The target is a DUF1285 domain-containing protein from Shewanella.

Target sequence: MTEPKPVKQDKPKLKQETPEQAKLQAQTSESGERALRQFLPEHVPLCDDLSQAPLFDIDGEGNWHYLSSPLPAKFAKLFASILYCIEGQHYLITPVEKLRVQLVASPLVMVDYEVIEGDKLKFISSIGIEYSVLIRDIDIKHDGIHLPLARGLTARLGRACYYRYINEFIVNASQDTGLMGS

Starting minibinder sequence: GEEIEEMIEEIVDAAKKMVDIDPKVLKKVRKKLKKKSKKESKEEMEHLLEMFALAVLIGRLEEFIEALQ

Modelled complex:
């Protein structure tokens, strides 16, 4: 039985590609990749080419734009799944390139949540992605409430979500400790 | 018009070379893209096809297909 994972041992039990078959498949895949690249702008910005505007930007509401045109949320979810923040800069990391993403403030804006297990909140973003975070990891600052997420990302709570959180976790906590007069 | 339909054929053929996916699924994708090309402007279709190409290159074709629905 071959090991199921990526260790650099080839196991003989399962059907294995010969070196010639693997080379042919790689050449076919490279042909397909080359053809797909022809659909990208000729000057697709590299991560180190600061002379060109990024293809994608994320506005203050967490909504995506491609070449300055609104990108529907269902497609934005696709690209958000490969979004990274590395040393303060945001990128889509693809097999082809690292594509810079420009943003106004936060790459993700949360619009609502539900409590799970009593110590976690499951947030939903403006583009429909769900994230679970521990309440103790929620970062409350004077400029907003922020969530540290995977891939170096930081989200913020949108206005309605922010006020719901304050009411449920700050005001209600104060009322629990000062329950009087009723 | 016919320029966009030609691009649709090219992009689906390229995706087939990169992704091991059911040919029936790709046939449905081709049909949906051609249907959209009759409703959308050339510029909107060009952006859609660019997003299609990016989705294939990042390994998210199946998610893109669901979003295209």
């Amino acid at each position: 039985m071959t090991e199921p994972k990526p260790v650099k041992q080839d196991k003989p039990k399962l059907k294995q590609e010969t070196p010639e078959q693997a080379k042919l498949q790689a050449q076919t895949s490279e042909s397909g990749e080359r053809a797909l690249r022809q659909f990208l702008p000729e000057h697709v910005p590299l991560c180190d080419d600061l002379s060109q505007a990024p293809l994608f930007d994320i506005d203050g509401e967490g909504n995506w734009h491609y070449l300055s045109s609104p990108l529907p949320a269902k497609f934005a979810k696709l690209f958000a799944s490969i979004l990274y923040c590395i040393e303060g800069q945001h990128y889509l990391i693809t097999p082809v390139e690292k594509l810079r993403v420009q943003l106004v403030a936060s790459p993700l804006v949360m619009v609502d949540y539900e409590v799970i297990e009593g110590d976690k909140l499951k947030f939903i973003s403006s583009i429909g992605i769900e994230y679970s975070v521990l309440i103790r990891d929620i970062d409350i600052k004077h400029d907003g409430i922020h969530l540290p997420l995977a891939r170096g990302l930081t989200a913020r709570l949108g206005r309605a979500c922010y006020y719901r959180y304050i009411n449920e976790f700050i005001v209600n906590a104060s009322q629990d400790t000062g329950l009087m007069g009723s | 018009g016919e320029e966009i339909e030609e691009m649709i054929e090219e992009i689906v053929d390229a995706a087939k070379k990169m992704v091991d996916i059911d040919p029936k699924v790709l046939k449905k994708v081709r049909k949906k893209l051609k249907k959209k090309s009759k409703k959308e402007s050339k510029e909107e279709m060009e952006h859609l096809l660019e997003m299609f190409a990016l989705a294939v290159l990042i390994g998210r074709l199946e998610e893109f297909i669901e979003a295209l629905q």

All structures and mutational effects described here come from computation, not from experiment.

In the first trial, with L54F+I58M introduced, the binder's predicted affinity for the target rises. Both positions lie in the binder's third helix. L54 touches the target's L40 and F56, whereas the phenylalanine reaches L40, L55, Y66, F79 and L99. At position 58, isoleucine meets only the target's F79, while the longer, more flexible methionine adds I82, T94 and L99. The new side chains probably fill this largely hydrophobic surface more completely, though their separate contributions are unknown. The variant becomes the parent sequence, the design on which further mutations are made.

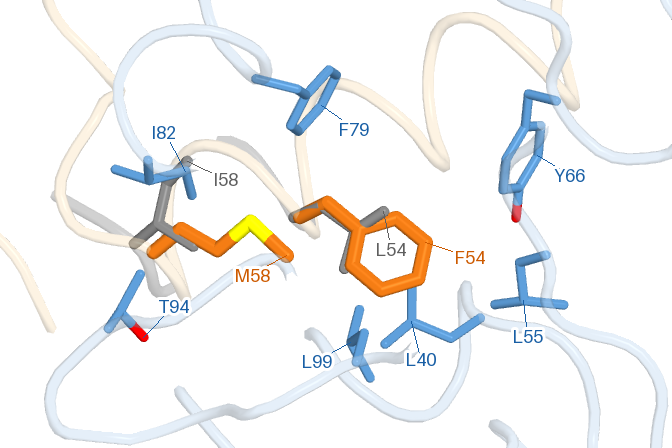
L54F+I58M is shown with old side chains in gray, new ones in orange, and the target's L40, L55, Y66, F79, I82, T94 and L99 in blue. Each close-up shows one of several predicted models, with close polar atoms joined by dashes; the text counts only contacts that most of the models share.

When E46L+L48E+L57M is applied, contact with the target should weaken sharply. No reliable binding arrangement emerges, so only the old contacts can be read. The binder's E46 has no consistent partner, its L48 rests on the target's F75, and its L57 lies against the target's E33, L36 and R37. Two packing leucines change at once, and the damage cannot be assigned to any one mutation.

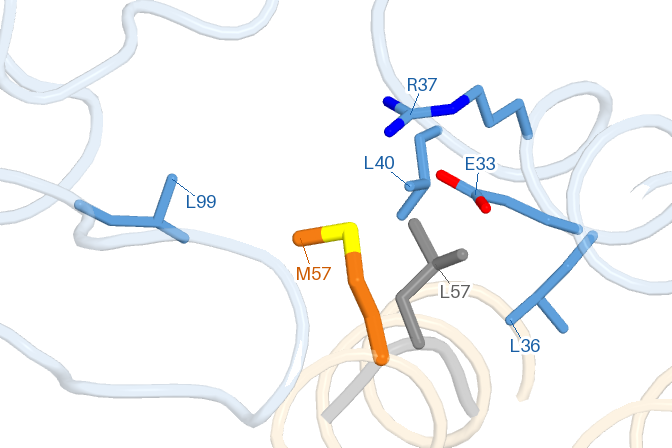
L57M is shown near the target's E33, L36, R37, L40 and L99.

M18F+A67V leaves the design a much weaker binder in the prediction. In the parent sequence, M18 of the first helix lies across the target's G32, E33 and L36, and A67 of the fourth helix meets the target's K74 and F75. The variant cannot be placed with confidence. A rigid ring may fit against the target's helix less easily than methionine does, but the valine also adds bulk.

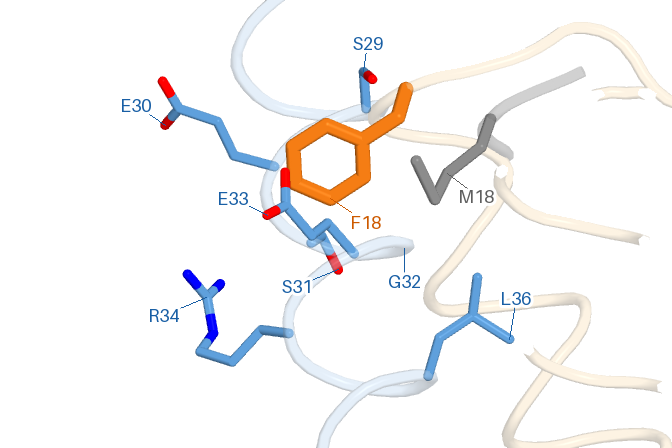
M18F, overlaid on the parent's pose, is shown beside the target's G32, E33 and L36.

The K17Q+M51V variant is predicted to engage the target far less strongly than the parent sequence does, and its position on the target is uncertain. The binder's K17 normally touches the target's T28 and G32, while its M51 reaches into a cluster formed by the target's F56, Y66, L71 and F79. Valine is short and branches close to the backbone, so it plausibly cannot span that cluster, although K17Q may contribute too.

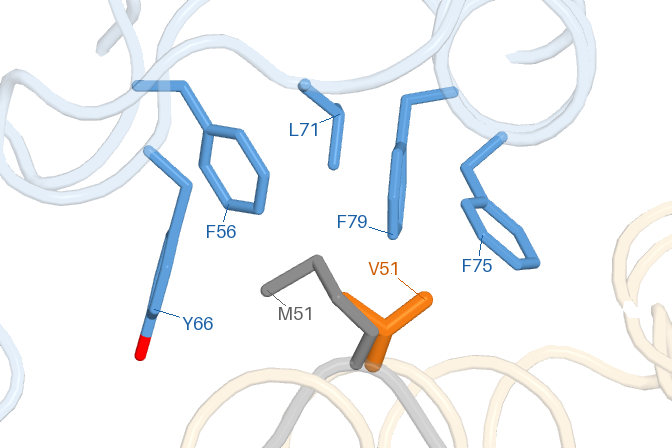
M51V, overlaid on the parent's pose, is shown with the target's F56, Y66, L71, F75 and F79.

With M18F+L57M+A67V introduced, modelled affinity falls steeply. This is the earlier M18F+A67V pair with L57M added, and it again yields no trustworthy complex. The binder's M18 and L57 both pack against the target's E33 and L36, so two mutations act on the same patch. Methionine at 57 does not rescue the pair.

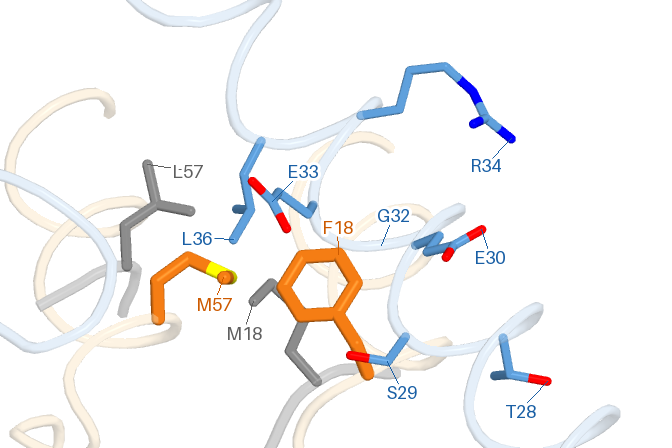
L57M and M18F, overlaid on the parent's pose, are shown around the target's G32, E33 and L36.

When E6K+I11A+R60N is applied, binding is expected to weaken greatly. Position 6 has no stable contact before or after. Shortening I11 to alanine keeps the target's F39 but gives up L36, and replacing R60 with asparagine keeps the target's L78 but loses a hydrogen bond to S81. The likely cost is reduced side-chain reach in both the first and fourth helices.

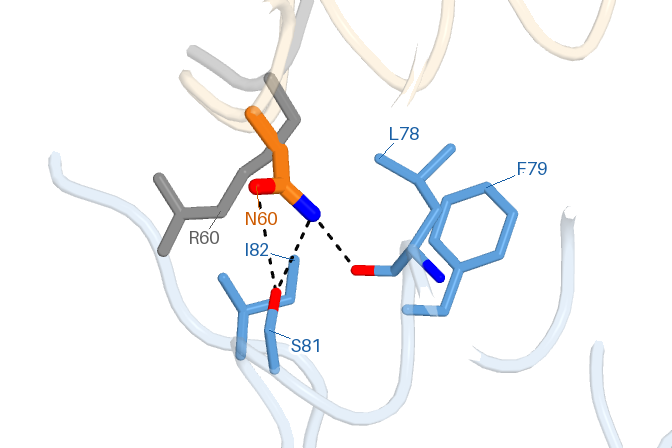
R60N is shown beside the target's L78, F79, S81 and I82.

A55G+E63K makes for a far weaker predicted binder. The binder's A55 only grazes the target's L78 and its E63 packs against it; neither replacement holds a contact, and the binder adopts a different pose. Glycine tends to destabilize helices, which could matter here, but the small contacts lost hardly explain so large a change.

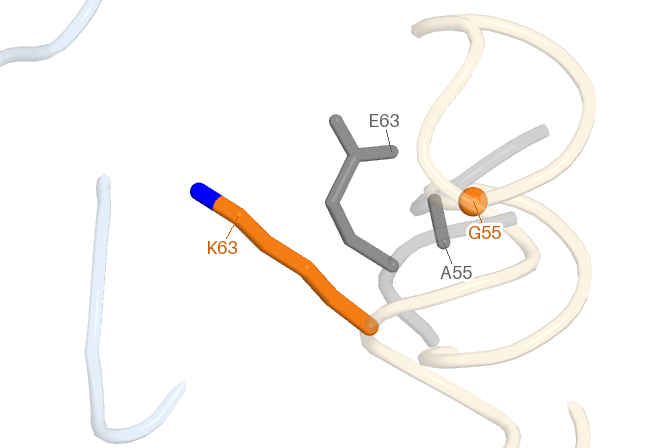
E63K and A55G are shown with the old binder overlaid on the new pose, and no target residue is near enough to be drawn.

The H47M+L48E+A67V variant engages the target more strongly than the parent sequence does, according to the prediction. H47 touches only the target's Y66, whereas methionine extends to L71 and F75 as well. Glutamate at 48 keeps the leucine's packing on the target's F75 and adds a salt bridge to K74, illustrating how a charged residue can use both its carbon stem and its tip. V67 retains the target's K74 but loses F75. L48E and A67V both appeared in unfavorable combinations, so neither is prohibitive in itself, and suspicion shifts toward their earlier companions, especially M18F. All three mutations enter the parent sequence.

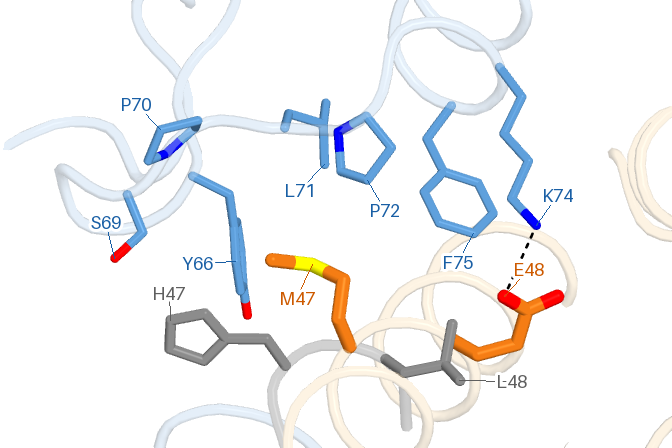
H47M and L48E are shown with the target's Y66, L71, P72, K74 and F75.

With E10Q+K17E introduced, computed affinity falls. Glutamine at 10 packs on the target's F39, which the glutamate only brushes. Glutamate at 17 keeps the target's G32 and forms hydrogen bonds to its backbone and to S31, but loses T28. Meanwhile, the binder's A14 and L57 lose the target's G32 and L36, respectively. The new hydrogen bonds apparently do not compensate for the lost packing.

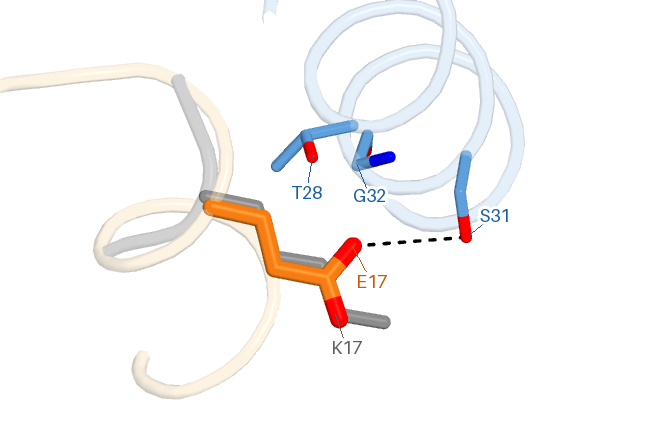
K17E is shown against the target's T28, S31 and G32.

When E10Q+R60L is applied, the modelled interaction strengthens. Position 10 makes only glancing contact with the target's F39 in either form. R60 by now packs on the target's I82 and T94, and leucine keeps both while adding P95. A nonpolar side chain may suit this patch better than a charged one, provided it offers enough packing surface, which the earlier asparagine may have lacked. R60L is the likelier contributor, though it is not tested alone, and both mutations join the parent sequence.

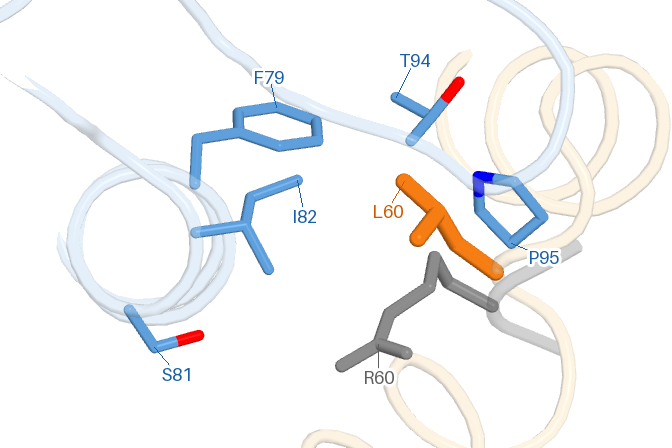
R60L is shown among the target's F79, S81, I82, T94 and P95.

E50L+M51G leaves the binder far weaker in the prediction, with no dependable placement. The binder's E50 ordinarily packs on the target's L40, P41 and Y66 and hydrogen-bonds to that tyrosine, which a leucine side chain cannot do. Glycine removes the M51 side chain from the target's Y66, F75 and F79. Together with the valine variant, this suggests that position 51 needs length.

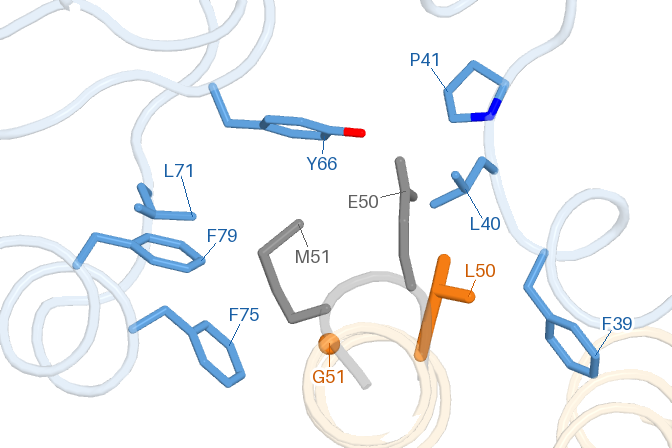
E50L and M51G, overlaid on the parent's pose, are shown with the target's L40, P41, Y66, F75 and F79.

The K17T+L57V variant is expected to hold the target less strongly than the parent sequence does. Threonine at 17 keeps the target's T28 but loses G32. L57 packs on the target's E33, L36 and L46, whereas valine only skims L36, L40, V96 and E97. Both replacements are shorter and less suited to a helix, and the looser fit at 57 is a plausible cause.

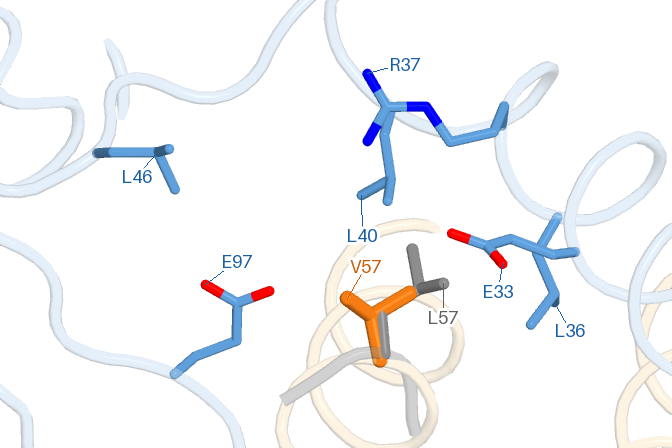
L57V is shown near the target's E33, L36, L40, L46 and E97.

With E48I+A53P introduced, predicted affinity drops drastically, and no credible complex is found. Isoleucine cannot reproduce the salt bridge from the binder's E48 to the target's K74. A53 sits against the target's L36, in the middle of the binder's third helix, where proline would interrupt backbone hydrogen bonding. Since earlier designs dock without that salt bridge, proline is the stronger suspect.

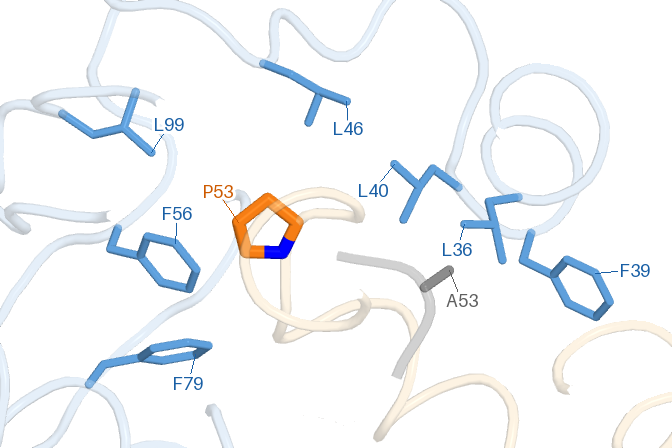
A53P, overlaid on the parent's pose, is shown near the target's L36, F39 and L40.

When A14L+E63P is applied, the computed interaction weakens severely. The binder's A14 nestles against the target's G32 and L36; leucine instead meets A35, L36 and F39, and the binder's K17 loses the target's T28 and G32. The extra bulk may push the two helices apart. Proline at 63 preserves contact with the target's L78 but could strain the binder's fourth helix.

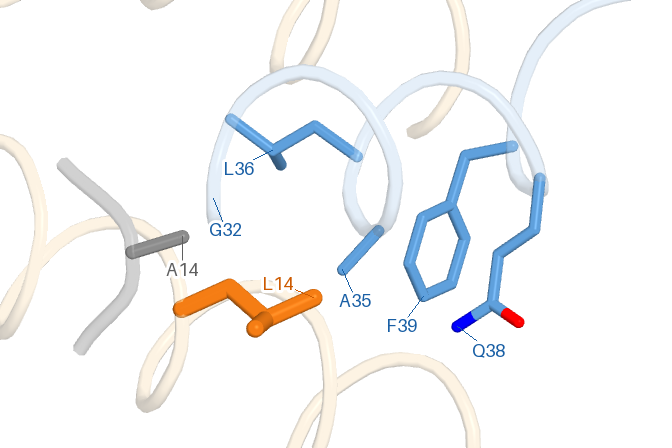
A14L is shown with the target's G32, A35, L36 and F39.

K17P+E50K+F64L leaves the design a weaker binder, as modelled. Proline at 17 no longer holds the target's T28 or G32, and the neighboring binder residue M18 loses G32 and E33. Lysine at 50 touches the target's F39 and Y66 but gives up L40, P41 and the hydrogen bond to Y66. Leucine at 64 keeps the target's F75 and loses L78. Each mutation sacrifices something, so the cost may be shared.

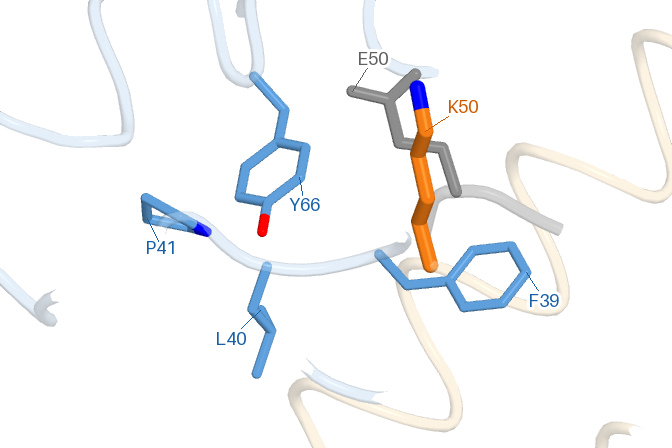
E50K is shown beside the target's F39, L40, P41 and Y66.

The I11L+A14F+F54W variant is predicted to bind much less strongly than the parent sequence does, and its pose shifts. Position 11 stays on the target's F39. Phenylalanine at 14 meets the target's G32 and A35 but loses L36, and the binder's K17 again lets go of the target. Tryptophan at 54 hydrogen-bonds to the target's Y66 and touches L40, L55 and L99, but abandons L46, F56 and F79. The larger rings probably prevent the helices from seating as before.

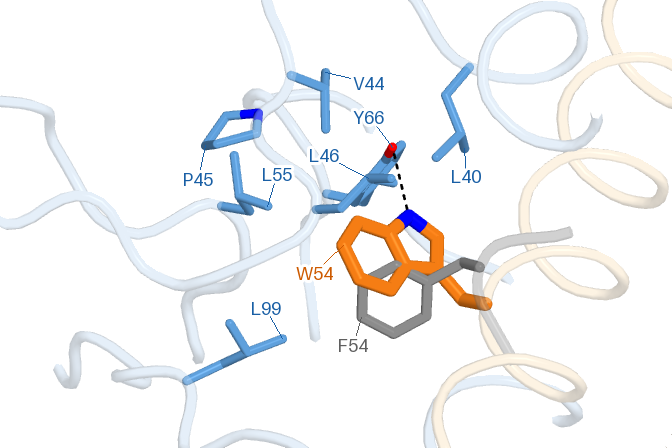
F54W is shown with the target's L40, L46, L55, Y66 and L99.

With E50D+A53S introduced, expected affinity falls. Aspartate at 50, one carbon shorter than glutamate, retains the target's L40 and the hydrogen bond to Y66 but loses P41. Serine at 53 keeps the target's L36 and adds L40, bringing a hydroxyl between two leucines. The binder's F54 and L57 both lose the target's L46. Shorter reach and misplaced polarity are each possible explanations.

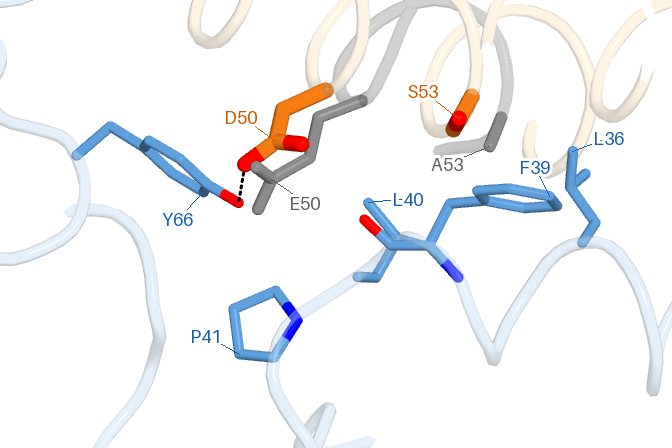
E50D and A53S are shown with the target's L36, F39, L40, P41 and Y66.

The best design overall is therefore the one from the tenth trial, carrying E10Q+H47M+L48E+L54F+I58M+R60L+A67V. Its interface is modelled with confidence, and it is predicted to bind far better than the starting design.

Final binder sequence: GEEIEEMIEQIVDAAKKMVDIDPKVLKKVRKKLKKKSKKESKEEMEMELEMFAFAVLMGLLEEFIEVLQ

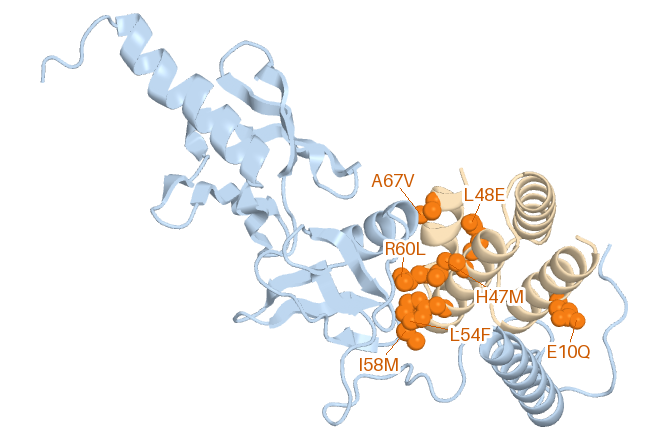
The final complex is shown with the target in pale blue, the binder in pale orange, and side chains that differ from the start as orange spheres.

The predictions favor a binder whose third helix fills the target's hydrophobic surface: phenylalanine at 54 against the target's L46, F56, F79 and L99, methionines at 47 and 51 around its F75, leucine at 57 on its L36, and methionine at 58 toward its T94 and V96. Glutamates suit binder positions 48 and 50, where they combine packing with polar bonds to the target's K74 and Y66. In the binder's fourth helix, L60 covers the target's I82 and P95, and F64 covers its F75 and L78. The first helix appears to need I11 on the target's F39, a small residue at 14, and the long, flexible K17 and M18 around the target's G32.

The predictions disfavor designs with extra bulk at binder positions 14 or 18, tryptophan at 54, shortened side chains at 11, 50, 51 or 57, or proline or glycine within the helices. Because every trial changes several residues, these preferences are inferences from combinations.